Mutating a nanobody against regulator of ribonuclease activity B

The starting design was a 113-residue nanobody modelled against one face of regulator of ribonuclease activity B, from Pseudomonadota. All structures and binding effects described here, however plausible, were computed and not measured.

Target: MNDDKQAIREINAVSSGDEVHVILHYLYVPSNEVANQISKDLKQRGFQVEERLGADCENWLVLAKHNAVPTEELIASVRQSLEEMMDSVGGEYDGWEAEMPDRDGNPPRLQ

Starting nanobody: EVQLVESGGGVVQPGGSLRLSCVASRITFGIHAMAWYRQTPGNQRDWLATISSSGRTNYADSVKGRFTVSRDNAKNTVYLQMNSLRPEDTALYYCRDDRSEYWGQGTLVTVSS

Folding the sequences together gives this model.
Amino acid sequence: MNDDKQAIREINAVSSGDEVHVILHYLYVPSNEVANQISKDLKQRGFQVEERLGADCENWLVLAKHNAVPTEELIASVRQSLEEMMDSVGGEYDGWEAEMPDRDGNPPRLQ
Amino acid sequence: EVQLVESGGGVVQPGGSLRLSCVASRITFGIHAMAWYRQTPGNQRDWLATISSSGRTNYADSVKGRFTVSRDNAKNTVYLQMNSLRPEDTALYYCRDDRSEYWGQGTLVTVSS
Repeated sequence: MNDDKQAIREINAVSSGDEVHVILHYLYVPSNEVANQISKDLKQRGFQVEERLGADCENWLVLAKHNAVPTEELIASVRQSLEEMMDSVGGEYDGWEAEMPDRDGNPPRLQ
Repeated sequence: EVQLVESGGGVVQPGGSLRLSCVASRITFGIHAMAWYRQTPGNQRDWLATISSSGRTNYADSVKGRFTVSRDNAKNTVYLQMNSLRPEDTALYYCRDDRSEYWGQGTLVTVSS
């Protein structure tokens, strides 16, 4: 999507474009049981996974993490794969974010 | 780490309006669901609204019809438009995604005559 290209452009404006980032993909699914199911699949595909109840107290967030260079090709491929998985279980792929790599000189940190 | 910063709070009379802003931190980049919450002293934070990466919205019954969440992905900003404000809307307002472990400082809204 245009939003993915824009996000990648912004990352490339502040990094070298060849750097590995922690990338986090947001998946929302209708139950804890489905969350457990897809978490096992995602781990087998090489993601680190966290599960938690979403803000609406109805849908579950499955947060799929991996280290990669966030190129347009990578993001498009992962998006397609995760959207297909979500379609199969009645869930929704709700986008992604990339963390900046750790740097010399005191990068901002989560508190 | 701090990912989102809330602003736009203030003092307003009953029936008034305010628009809150939530700006993404420069330490992360991306587009995903965001939510607004509020908290009064001594109480848990209450969920108010969620907006998905594509702009789909959902609201708590207490604010439905009065509050509108929107986003401007080009500015990496999420907004909460609050209309027809009531004294019970007085609270500290927060934005957050579902992955965060921490809350920001929030932005204070006071509704009083």

Numbering runs sequentially along each chain, not by an antibody scheme. The binder's CDR1 lay along a target strand, making backbone hydrogen bonds to W96, A98 and M100, while binder F29 rested against the target's helical E10, I11 and V14. CDR2 met the acidic target residues E92 and D94, and CDR3 covered the sheet around target Y26 and Y28. Each round mutated the best binder so far, called the parent.

1. With S to A at position 53, D to G at 97 and Y to I at 102, predicted affinity was essentially unchanged. Alanine lost the side-chain hydrogen bond to target D94 but kept the backbone one. Glycine gave up a bond to target Y26 while removing a negative charge near target E97, effects that may have cancelled. Position 102 stayed off the interface. The parent was retained.

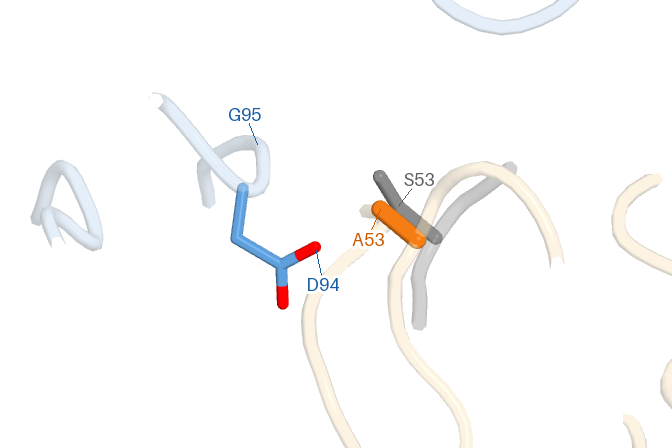
S to A at position 53 beside target D94 and G95, with the old side chain gray, the new one orange and target residues blue. These views use one predicted model apiece and draw its polar contacts as dashes; the description keeps to bonds found in a majority of the models.

2. D to V at position 98 and R to F at 99 were strongly disfavored by the calculation, and the variant could not be placed reliably. In the parent, these CDR3 residues supplied hydrogen bonds to target Y28 and A55 and salt bridges to target E97 and E99. Hydrophobic side chains cannot replace such interactions, a likely reason for the decline.

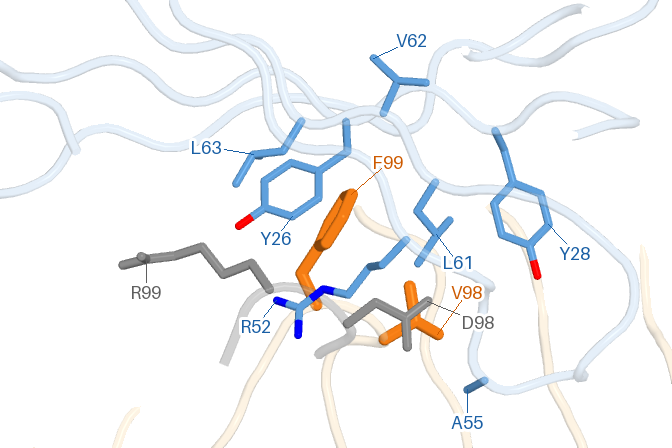
D to V at 98 and R to F at 99, with target Y26, Y28, R52, A55 and L63.

3. The combination of T to S at position 50, S to D at 53 and S to H at 100 was expected to give a much weaker binder. Its pose was uncertain. Positions 50 and 100 had only grazed the target, whereas serine 53 had bonded to target D94, which an aspartate would probably repel.

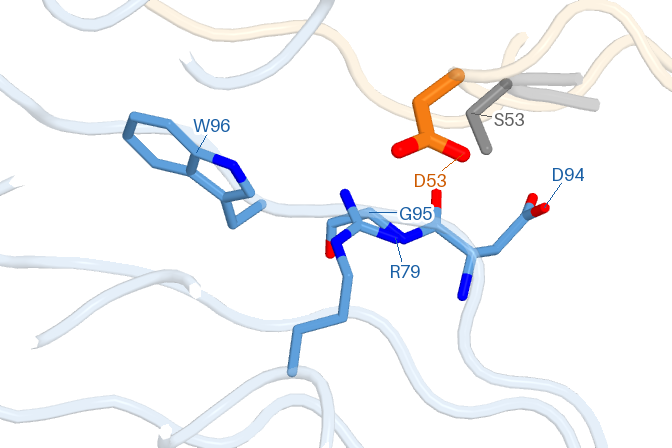
S to D at 53, with target R79, D94, G95 and W96.

4. H to Y at position 32, S to K at 52 and D to R at 98 proved far inferior by the score, with no dependable pose. Histidine had lain against target Y26 and bonded to target E97, while serine 52 had been peripheral. Arginine at 98 reversed a charge near target R52 and may have upset the aspartate's hydrogen-bond network.

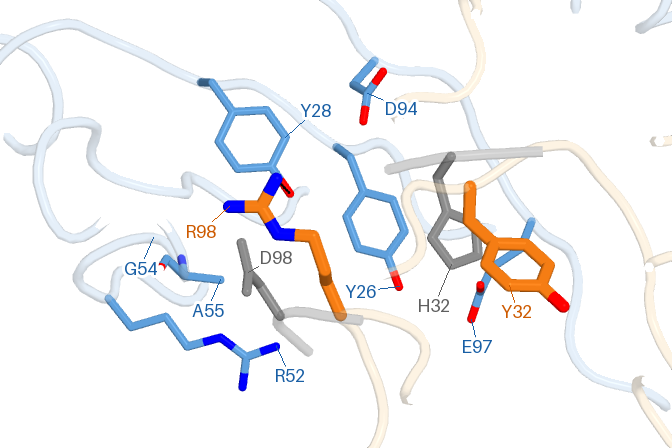
H to Y at 32 and D to R at 98, with target Y26, Y28, R52, A55 and E97.

5. F to N at position 29 with H to W at 32 was predicted to be very harmful. No trustworthy complex emerged. Asparagine is a poor partner for target I11, V14 and M100, which the phenylalanine had covered, and tryptophan may have been too bulky for the histidine's site.

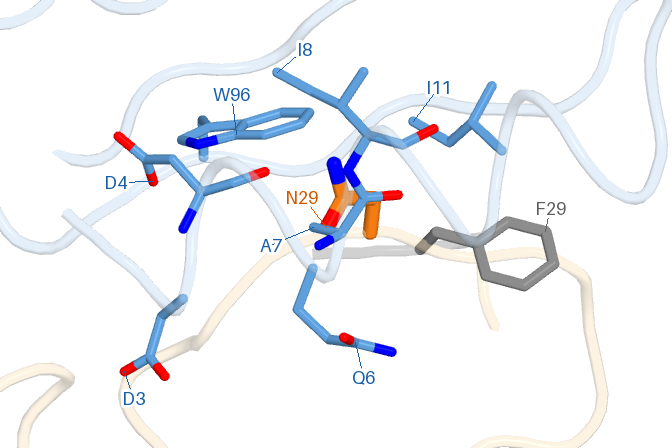
F to N at 29, overlaid on the parent's pose, with target D3, A7, I11 and W96.

6. After R to D at position 26 and H to Y at 32, predicted affinity was much lower and the placement again unreliable. The arginine had merely brushed target M100, so suspicion fell on the loss of histidine, although extra negative charge on the binder might also matter against this acidic surface. The starting design remained the parent.

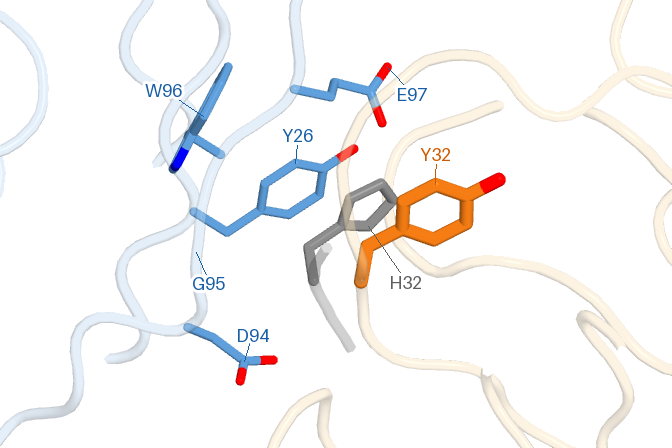
H to Y at 32, with target Y26, D94, W96 and E97.

7. F to I at position 29 and S to R at 52 were strongly favored by the calculation. Isoleucine exchanged contact with target V14 for A7, keeping E10, I11 and M100. Arginine reached where serine scarcely had, lying against target Y28 and D94 and forming a salt bridge with E92. Binder T28 also gained a hydrogen bond to target E97 and contact with A98. Either mutation could have contributed, and both passed into the new parent.

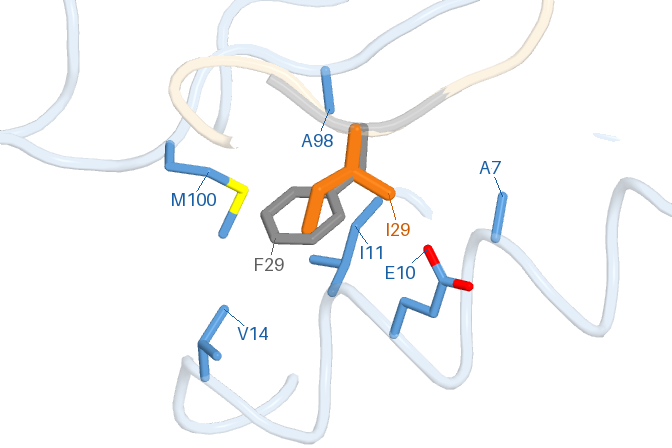
F to I at 29, with target A7, E10, I11, V14, A98 and M100.

8. I to Y at position 29 with H to Y at 32 was expected to make a far weaker binder. Tyrosine 29 touched target V14 instead of A7, as phenylalanine had. Tyrosine 32 stayed against target Y26 but lacked the hydrogen bond to target E97, and binder T28 lost its hold on E97 too. The larger rings may have disturbed the fit of CDR1.

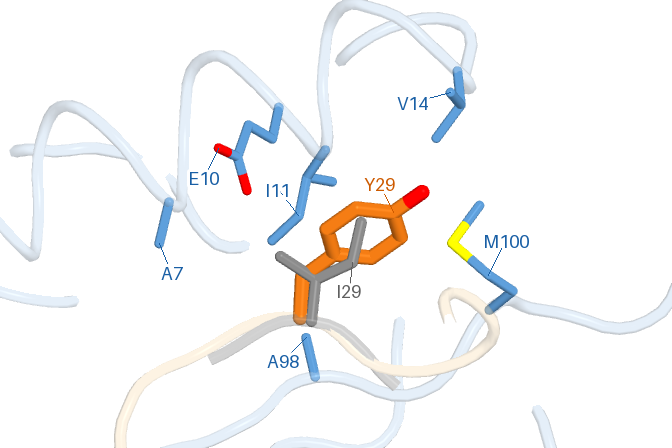
I to Y at 29, with target A7, E10, I11, V14, A98 and M100.

9. I to Y at position 27, R to Y at 52 and R to K at 99 were superior by the score. Position 27 kept its backbone bond to target M100. Tyrosine 52 still lay against target Y28 and D94, trading the E92 salt bridge for a hydrogen bond to N59. Lysine retained contact with target L24, Y26 and L63 and the bridge to E97, but not that to E99. These contacts did not readily explain the gain. All three mutations were carried forward.

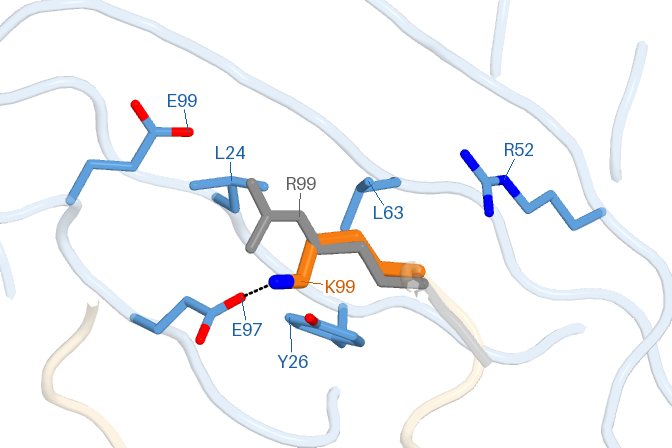
R to K at 99, with target L24, Y26, L63, E97 and E99.

10. Predicted affinity was higher with A to G at position 33 and Y to R at 52. Glycine gave up contact with target Y28 but kept its backbone bond to D94. Arginine restored the salt bridge to target E92, perhaps helped by the room glycine left beside Y28. Binder A74 gained a backbone bond to target Q6, while binder N58 lost a bond to target D56. This variant became the parent.

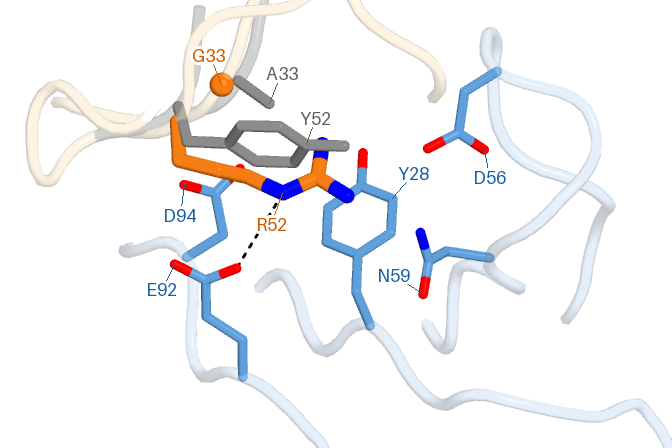
A to G at 33 and Y to R at 52, with target Y28, N59, E92 and D94.

11. G to Y at position 30 and D to V at 98 were predicted to be very harmful. Tyrosine touched target G95 where glycine had made little contact, and binder T28 and I29 lost contacts with the target strand. Valine met target Y26 and L61 but forfeited the hydrogen bonds to Y28, R52 and A55, suggesting again that this site preferred aspartate.

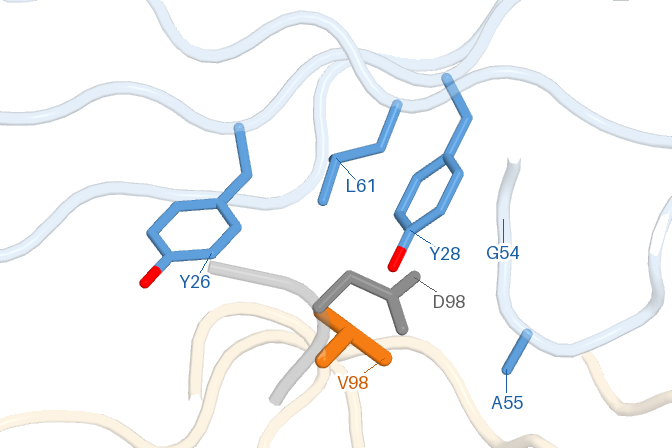
D to V at 98, with target Y26, Y28, G54, A55 and L61.

12. G to L at position 30 with S to N at 100 was far inferior by the score. Neither new side chain engaged the target consistently, yet CDR1 rearranged: binder Y27 lost its backbone bond to target M100, and binder T28 its bond to target E97. Glycine may permit a loop shape that larger residues resist.

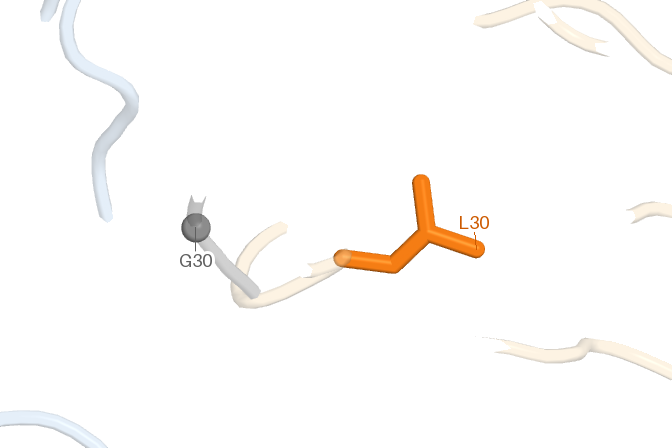
G to L at 30, with the parent overlaid on the new pose and no target residue near enough to draw.

13. I to V at position 29, R to T at 52 and N to D at 58 were expected to yield a weaker binder. Valine kept the isoleucine's partners, and position 58 drifted from its slight contact with target D56. Threonine lost the salt bridge to target E92 and the contact with Y28, a plausible cost, and binder T28 again released target E97.

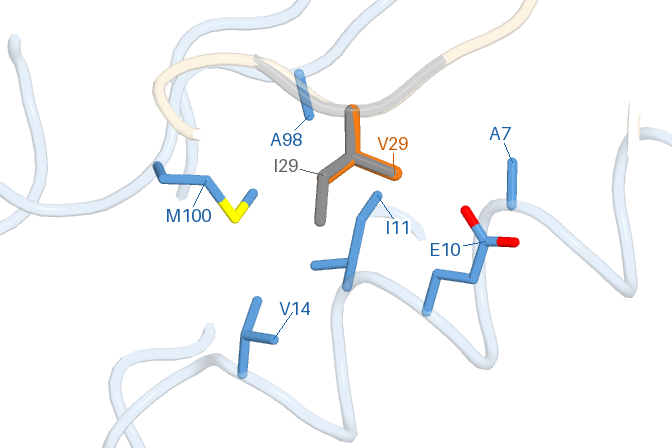
I to V at 29, with target A7, E10, I11, V14, A98 and M100.

14. The calculation strongly disfavored I to H at position 29 with R to Y at 56. Histidine bonded to target E10 but left A7, while tyrosine replaced a salt bridge to target E92 with a hydrogen bond to D56. Binder T28 lost its contacts with target E97 and A98. The new polar bonds apparently did not compensate.

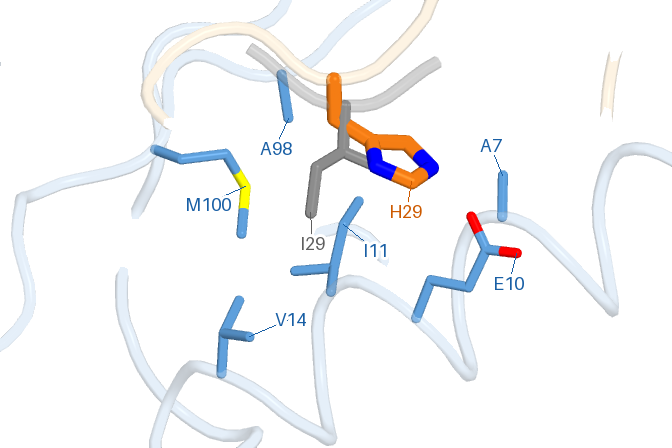
I to H at 29, with target A7, E10, I11, V14, A98 and M100.

15. With I to Y at position 31, S to A at 53 and N to D at 58, predicted affinity was lower. Tyrosine added contacts with target D3, Q6, A7 and E10, but binder N73 and A74 lost their backbone bonds to Q6. Alanine shed hydrogen bonds to target D94, a mutation tolerated in round 1. Aspartate sat near target D56, where repulsion may have contributed.

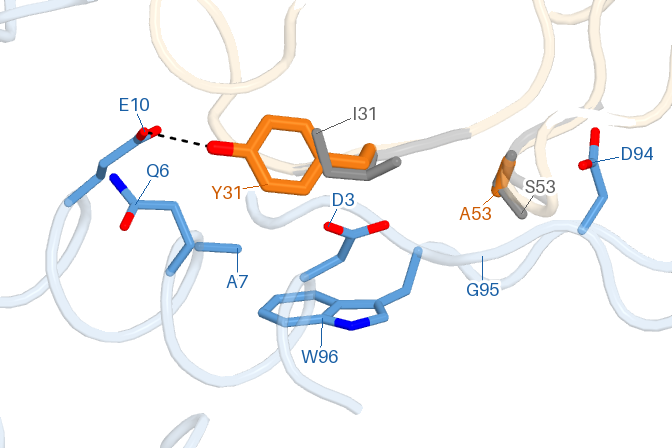
I to Y at 31 and S to A at 53, with target D3, Q6, A7, E10 and D94.

16. R to E at position 26, T to N at 28 and I to M at 31 were predicted to be harmful. Position 26 remained marginal, and methionine kept the backbone bond to target W96. Asparagine still bonded to target E97 but lost contact with A98, and binder I29 left target A7. These small changes offered only a partial explanation.

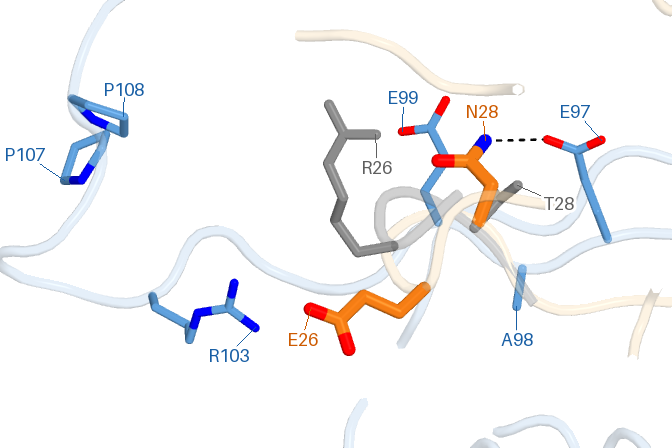
R to E at 26 and T to N at 28, with target E97, A98, E99 and P107.

The best design was that of round 10, far superior to the start by the score and with a confidently modelled interface. It carried the new residues Y27, I29, G33, R52 and K99.

Final nanobody: EVQLVESGGGVVQPGGSLRLSCVASRYTIGIHGMAWYRQTPGNQRDWLATIRSSGRTNYADSVKGRFTVSRDNAKNTVYLQMNSLRPEDTALYYCRDDKSEYWGQGTLVTVSS

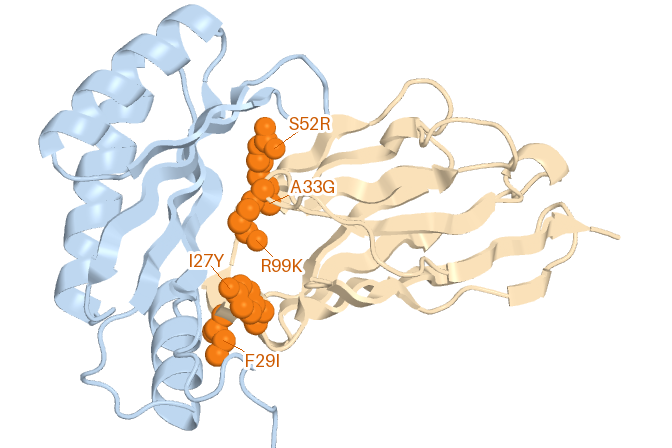
The final complex, with the target pale blue, the binder pale orange and side chains differing from the start as orange spheres.

The predictions favored a binder whose CDR1 backbone followed the target strand from W96 to M100, with T28 and H32 bonding to target E97, isoleucine at 29 against the helix, and glycine at 30. In CDR2 they favored arginines at 52 and 56 facing target E92, and small, uncharged residues at 33 and 53 beside target D94. In CDR3 they favored aspartate at 98 for target Y28 and A55, and a long, positive side chain at 99 crossing target L24, Y26 and L63 to reach E97.

Disfavored designs carried polar residues at binder position 29, bulk at 30, larger rings at 32, replacements for aspartate 98, or added acids at 26, 53 or 58. Because mutations always came in groups, these preferences are inferences and no single change was isolated.